# Binder notes: a minibinder on a PqqD family peptide chaperone

The surface covered here is a mostly greasy patch on the HPr-rel-A system PqqD family peptide chaperone, a bacterial protein. Strands supply aromatic side chains, helices add more hydrophobic ones, and polar loop and strand residues sit among them. The binder is a 69-residue minibinder with a loose N-terminal segment followed by two helices.

Target sequence: MKINPNLAINDTGFAFDPMTGHSYTLNSVALEIVQRLKQGQTEEEIATGLADEFDADPVIILKDLLDFIEILRNYELLEHE

Starting binder sequence: NNPPSNGGPLSPAAVESEEDFREVFKQDVDFLKEFLKDGKITEKEFKIFYKRAYDQKKIDYQEYLRLAQ

The two are predicted to dock like this:
Amino acid sequence: MKINPNLAINDTGFAFDPMTGHSYTLNSVALEIVQRLKQGQTEEEIATGLADEFDADPVIILKDLLDFIEILRNYELLEHE
Amino acid sequence: NNPPSNGGPLSPAAVESEEDFREVFKQDVDFLKEFLKDGKITEKEFKIFYKRAYDQKKIDYQEYLRLAQ
């Protein structure tokens, strides 16, 4: 899975989809996740990295990450197909 | 903008009220003008943003014209 490559994102968490004209505000954790998805990291790689950063259980982080990815899917912010 | 208030580390922002809309819209316009300056979006793409707001009656015609300049 990949983030929509047309999504414009700044370093404060503002995101804009130029195809729909919708804008979004991402908190710092969500911004990091989206940036890692744009880099091509897998869900497991992201969860491991976040768990290390927050000194947290990677299983718990992965669950929260997958929930967030479904939010992104519902907003159509993931690449089609 | 207020931080999201629910219980996970992963929360997208949401617009809750008309007063929140005005503040968020003004901030979005400022960010989008920076994207225009940086070449990350085109003027046509910026128009999609504010025309949508006008069509949804979230801004009036005077605001729409001001953004179209």

At the start, the binder's N-terminal segment reached the target's helices, with L10 against F68 and P12 against Y75. Helix 1 carried most of the contact: F31, L32 and F35 lay against the target's F14, F16 or both, F35 also covered A8, I9 and N10, and D28 hydrogen-bonded to S23. On helix 2, E45 touched P18, F49 met F16, and R52 hydrogen-bonded to H22.

Every pose and every change in binding below was computed by a structure prediction model; nothing was measured in the lab. Each round mutated the best design so far, the incumbent.

## Round 1: positions 9, 10 and 45

The verdict on P to W at position 9, L to T at position 10 and E to Q at position 45 was unchanged predicted binding, so the starting design stayed the incumbent. P9 had only grazed the target's N27; W9 covered V29, L50, F54 and I61 and hydrogen-bonded to D64. T10 lost L10's contact with F68, while Q45 kept P18. The binder also shifted. Perhaps the large aromatic ring's gains offset the greasy contact lost next door.

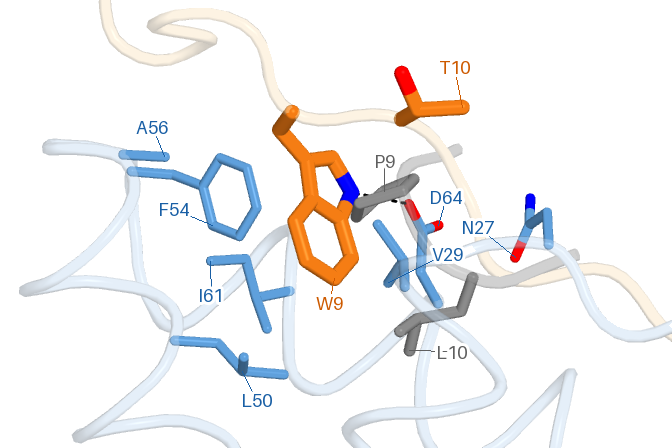
Close-up of P9W and L10T, with the old binder laid onto the new pose: old side chains gray, new ones orange, and target residues, including N27, F54, I61 and D64, blue. Here and below, any dashes link polar atoms that lie close in one sampled model; the description keeps to bonds found in a majority of the models.

## Round 2: positions 4, 9 and 32

Predicted binding after P to L at position 4, P to T at position 9 and L to H at position 32 was worse than the incumbent's, and the starting design was kept. P4 had no lasting contact and P9 only grazed N27, but L32 lay against the target's F14 and F16. The variant's own contacts could not be modelled reliably. A likely factor is the polar histidine replacing a greasy side chain beside two aromatic rings.

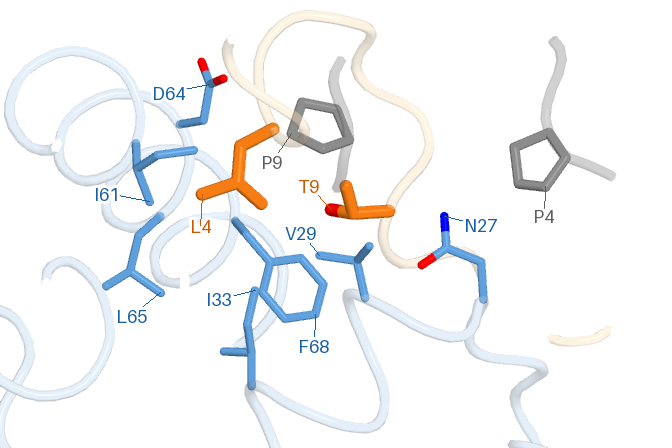
Close-up of P9T and P4L, with the variant laid onto the earlier design's pose, near target residues N27, V29, D64 and F68.

## Round 3: positions 13, 48 and 52

The short version for A to Q at position 13, I to Q at position 48 and R to Q at position 52: likely worse binding. The starting design remained the incumbent. A13 had brushed the target's T25, and I48 had brushed P18, T20 and G21. R52 was the firmer contact, resting on H22 and hydrogen-bonding to it. No trustworthy pose came back for the variant. Losing arginine's length and positive charge may have weakened that corner, though the three mutations were not separated.

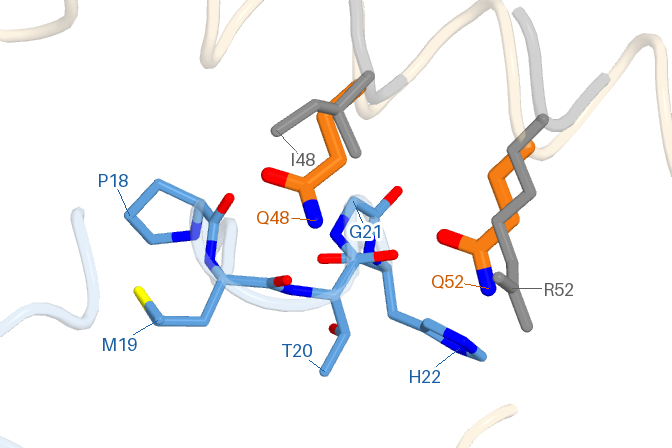
Close-up of R52Q and I48Q, with the variant laid onto the earlier design's pose, near target residues P18, M19, T20, G21 and H22.

## Round 4: positions 31, 35 and 48

F to W at position 31, F to M at position 35 and I to A at position 48 were together predicted to hurt binding, and the starting design stood. F31 had rested on the target's F14, and F35 had covered A8, I9, N10, F14 and F16. I48 made only light contact. Where the new side chains settled is uncertain. Tryptophan is bulkier than phenylalanine and methionine is not aromatic, so either could have disturbed the fit against the target's rings.

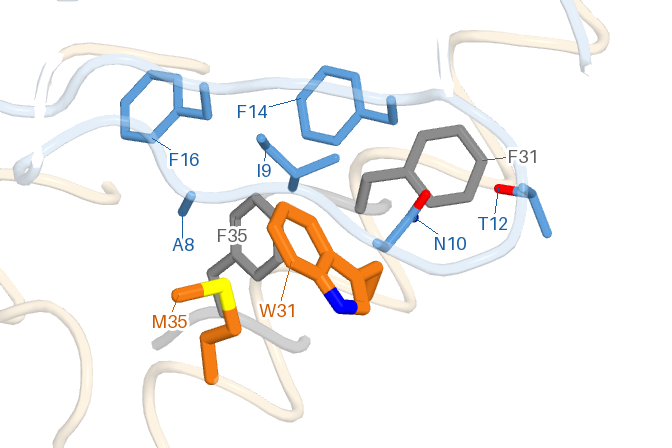
Close-up of F31W and F35M near target residues A8, I9, N10, F14 and F16.

## Round 5: positions 10, 12 and 45

The verdict on L to F at position 10, P to Y at position 12 and E to Y at position 45 was reduced predicted binding; the starting design was retained. In it, L10 touched the target's F68, P12 touched Y75 and E45 touched P18. The variant's contacts were too uncertain to read. Three larger aromatic side chains arrived at once, so crowding is a plausible cause, but no single mutation can be blamed.

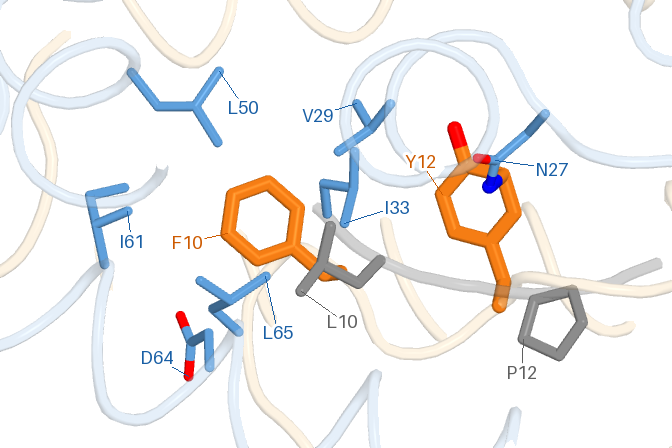
Close-up of L10F and P12Y near target residues N27, V29, I33, D64 and L65.

## Round 6: positions 6, 10, 49 and 56

Predicted binding after N to Y at position 6, L to M at position 10, F to Y at position 49 and Q to R at position 56 was better than the incumbent's, so this variant became the new incumbent. N6 had no lasting contact; Y6 covered the target's F54, A56 and I61 and hydrogen-bonded to D64. M10 left F68 for N27, with a hydrogen bond from its backbone. Y49 kept F16, and R56 touched nothing steadily. Tyrosine's ring and hydroxyl suit a site that is both greasy and acidic, which may explain part of the gain.

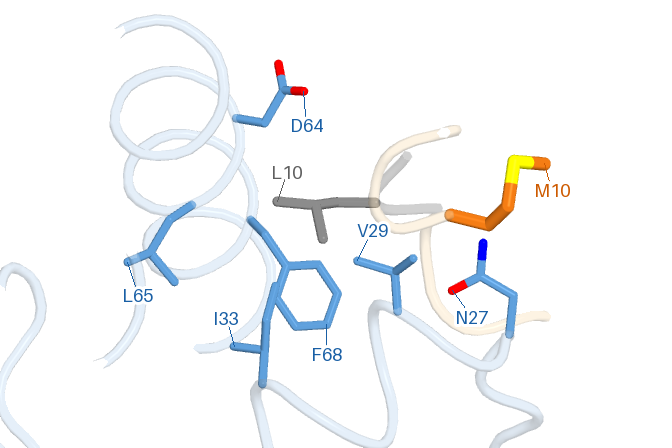
Close-up of L10M near target residues N27, V29, I33, D64, L65 and F68.

## Round 7: positions 6, 10, 45 and 49

The short version for Y to N at position 6, M to L at position 10, E to Q at position 45 and Y to F at position 49: likely far worse binding. The round 6 design stayed. Three of these mutations restored starting residues, putting at risk Y6's contacts with the target's F54, A56, I61 and D64 and M10's with N27. The variant's pose was unreliable. Asparagine's small polar side chain cannot replace tyrosine's ring, a probable but unisolated part of the loss.

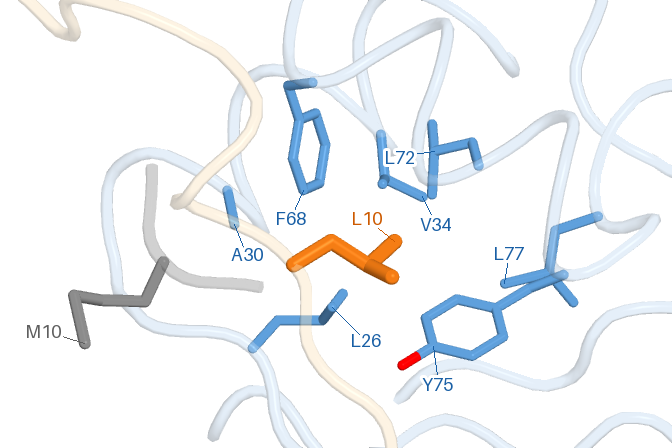
Close-up of M10L, with the variant laid onto the earlier design's pose, near target residues L26, F68, L72, Y75 and L77.

## Round 8: positions 5, 6 and 9

S to T at position 5, Y to M at position 6 and P to A at position 9 were predicted to hurt binding, so the round 6 design was kept. M6 swapped the target's F54, A56 and I61 for V29, I33 and L65, and lost the hydrogen bond to D64. A9 kept F68 and gained a backbone hydrogen bond with N27, but gave up V29, A30 and I33. T5 made only slight contact. The whole binder shifted. Methionine has no hydroxyl to replace tyrosine's, which may have contributed.

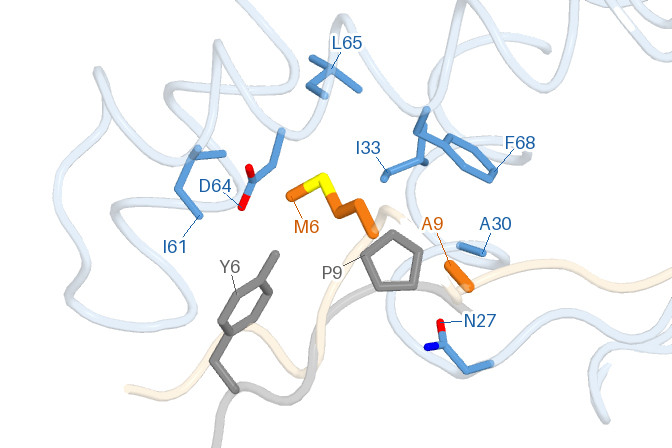
Close-up of Y6M and P9A, with the old binder laid onto the new pose, near target residues N27, I33, I61, D64 and F68.

## Round 9: positions 3, 6 and 40

The verdict on P to N at position 3, Y to N at position 6 and K to E at position 40 was reduced predicted binding, leaving the round 6 design in place. P3 had rested on the target's F54, beside Y6's larger footprint, while K40 only skimmed I9. The new contacts could not be assigned with confidence. Two small polar side chains replacing greasy ones near F54 could account for the drop, though the charge reversal at position 40 was never tested alone.

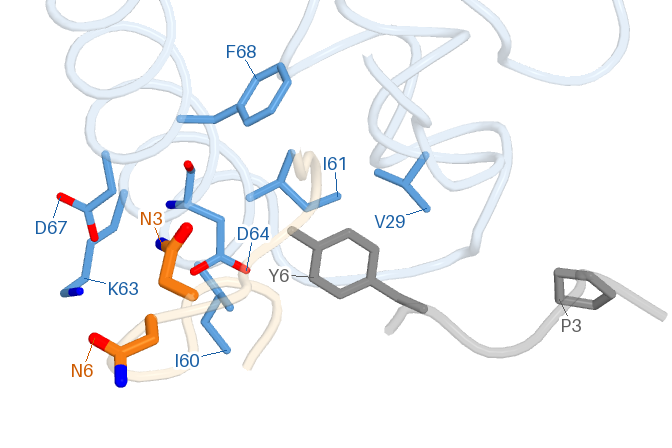
Close-up of Y6N and P3N, with the variant laid onto the earlier design's pose, near target residues V29, I61, K63, D64 and F68.

## Round 10: positions 9, 35, 45 and 52

Predicted binding after P to F at position 9, F to Y at position 35, E to D at position 45 and R to Y at position 52 was far worse than the incumbent's. The round 6 design held. P9 had touched the target's V29, A30, I33, D64 and F68; F35 had covered A8, I9, N10, F14 and F16; R52 had hydrogen-bonded to H22. The model gave no dependable picture of the replacements. Tyrosine at 35 puts a polar hydroxyl into a largely greasy contact, one possible cause among four mutations.

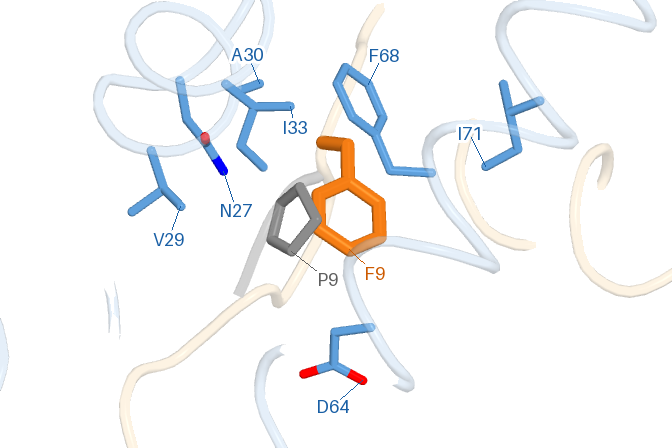
Close-up of P9F near target residues N27, V29, A30, I33, D64 and F68.

## Round 11: positions 4, 31 and 32

The short version for P to Y at position 4, F to I at position 31 and L to W at position 32: likely far worse binding. The round 6 design remained the incumbent. P4 had rested on the target's F54, F31 on F14, and L32 on F14 and F16. The variant's placement was doubtful. Isoleucine removes an aromatic ring and tryptophan adds bulk right beside it, so the helix 1 contact probably suffered.

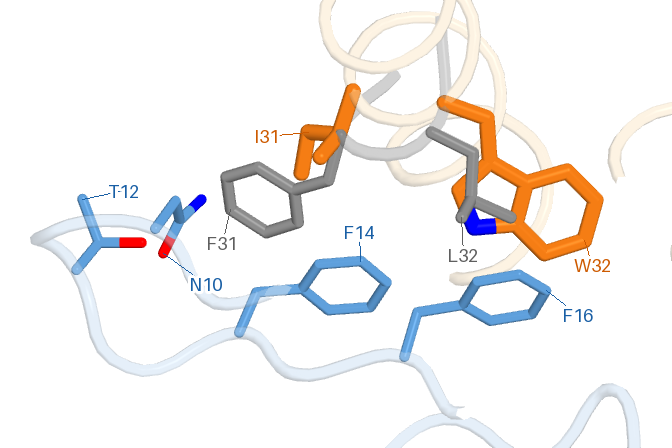
Close-up of L32W and F31I, with the variant laid onto the earlier design's pose, near target residues N10, T12, F14 and F16.

## Round 12: positions 3, 6 and 35

P to N at position 3, Y to N at position 6 and F to M at position 35 were predicted to hurt binding badly, and the round 6 design was kept. P3 and Y6 had both met the target's F54, and F35 had spanned A8, I9, N10, F14 and F16. The resulting contacts were not resolved. The first two mutations had also lost in round 9, with a different partner; here the loss of F35's aromatic ring may have deepened the damage.

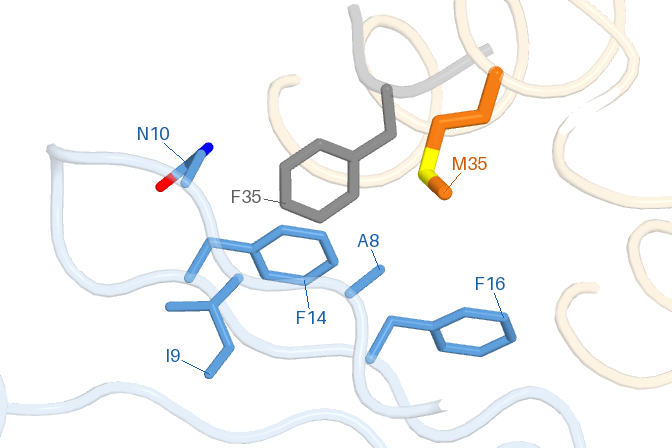
Close-up of F35M near target residues A8, I9, N10, F14 and F16.

## Round 13: positions 8, 9 and 27

The verdict on G to M at position 8, P to D at position 9 and Q to V at position 27 was far better predicted binding, making this variant the new incumbent. M8 filled a greasy spot among the target's I33, L65 and F68, also touching D64. D9 left that area and hydrogen-bonded to N27 through both backbone and side chain. V27 gained contact with F14. The pose shifted, and M10 moved onto Y24 and L26. Greasy side chains facing greasy residues and a polar one facing N27 plausibly worked together.

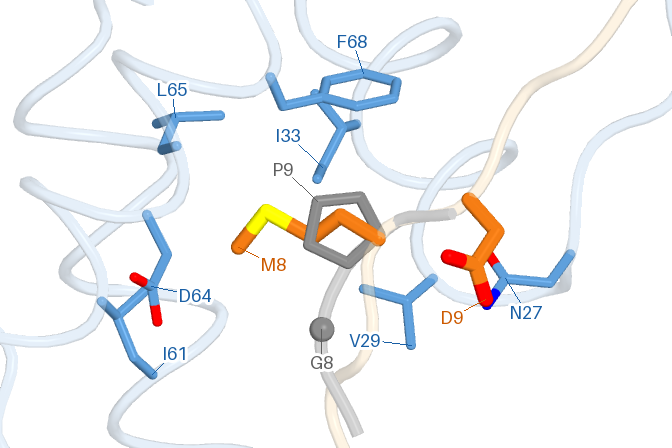
Close-up of P9D and G8M near target residues N27, V29, I33, D64, L65 and F68.

## Round 14: positions 11, 13 and 31

Predicted binding after S to E at position 11, A to V at position 13 and F to I at position 31 was far worse than the incumbent's, so the round 13 design stayed. S11 and A13 had shared backbone hydrogen bonds with the target's T25 and S23. F31 had covered A8, I9, N10, F14, A15 and F16. The variant's contacts were unclear. Losing F31's ring again is a likely contributor, as is the bulky charge at 11.

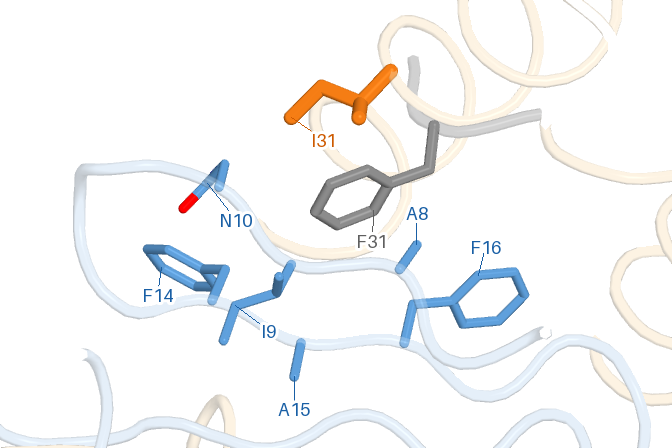
Close-up of F31I, with the variant laid onto the earlier design's pose, near target residues A8, I9, N10, F14, A15 and F16.

## Round 15: positions 10, 13 and 59

The short version for M to I at position 10, A to V at position 13 and I to A at position 59: likely better binding. This variant became the new incumbent. I10 kept the target's Y24, L26, F68 and L72 and added contact with Y75, but lost M10's backbone hydrogen bond there. V13 kept its backbone bond with S23 and added F14. Position 59 had no lasting contact either way, so the contacts say nothing about its share. Compact greasy side chains probably suit this stretch, and V13 seems an unlikely culprit for round 14.

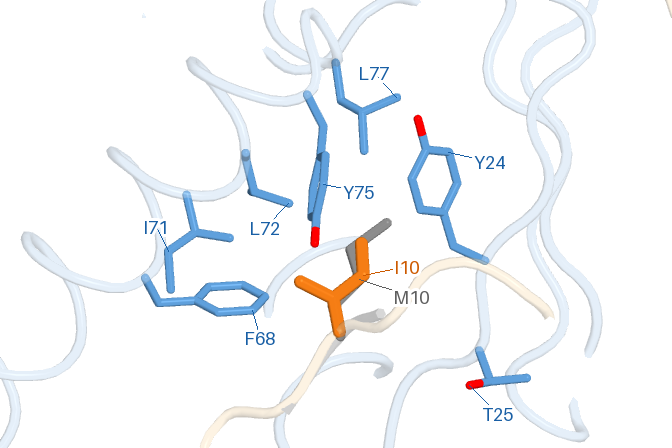
Close-up of M10I near target residues Y24, F68, L72, Y75 and L77.

## Round 16: positions 8, 11 and 27

M to G at position 8, S to A at position 11 and V to Q at position 27 were predicted to hurt binding, and the round 15 design was kept. G8 only skimmed the target's I33 and F68, and the neighboring G7 lost its backbone hydrogen bond to N27. Y6 gained one to D64. A11 kept its backbone bond with T25, and Q27 still touched F14. Glycine has no side chain to fill the spot M8 occupied, which is the clearest visible loss.

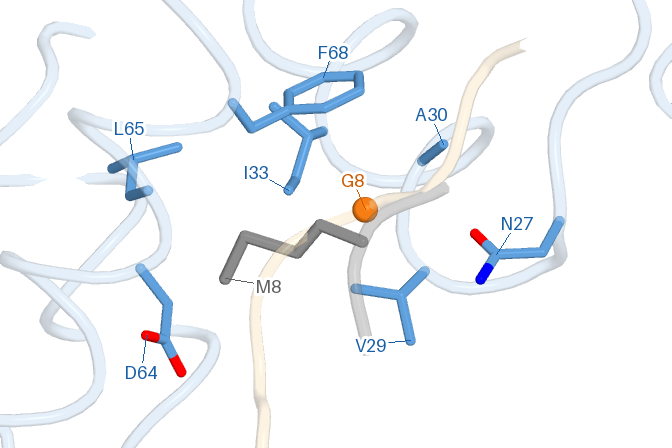
Close-up of M8G near target residues N27, V29, I33, D64, L65 and F68.

## The best design

The round 15 design finished as the overall best, with predicted binding far better than the starting design's and a confidently modelled interface.

Final binder sequence: NNPPSYGMDISPVAVESEEDFREVFKVDVDFLKEFLKDGKITEKEFKIYYKRAYDRKKADYQEYLRLAQ

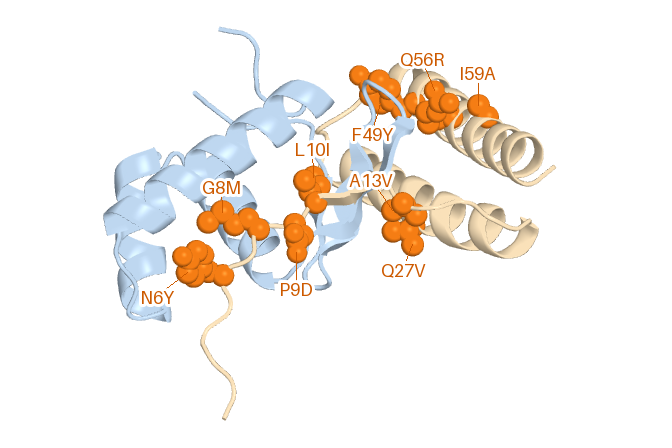
The whole final complex, with the target pale blue, the binder pale orange, and side chains that differ from the start shown as orange spheres.

## What this target wants from a binder

The predictions favor an N-terminal segment that alternates greasy and polar contacts. Position 6 favored tyrosine, which rests on the target's F54 and I61 in the final model; asparagine and methionine both accompanied losses. Position 8 favored methionine against I33, L65 and F68. At position 9, aspartate bonding to N27 came with the largest gain, while tryptophan broke even and threonine, alanine and phenylalanine came with losses. Position 10 favored isoleucine among Y24, L26, F68, L72 and Y75. Valine suited position 13 in one round and lost in another, in different company. At position 11 the backbone bond to T25 matters, and glutamate is best avoided.

On helix 1, the predictions favor keeping phenylalanine at 31 and 35 and leucine at 32, facing A8, F14 and F16. Every replacement tried there came with a loss, though never alone. Valine at 27 looks preferable to glutamine, but its own effect was not isolated. On helix 2, arginine at 52 is the safer choice: glutamine and tyrosine both accompanied losses, and in the final model it hydrogen-bonds to the backbone of M19. Y49 and R56 also touch the target there, near P18 and H22 respectively, without proof of their separate worth.

What to avoid, then, is polar or poorly fitting side chains against the target's aromatic patch, and small ones where Y6 and M8 fill space. Because mutations always came in groups, these remain leanings of the model, and whether any of these designs binds is unknown.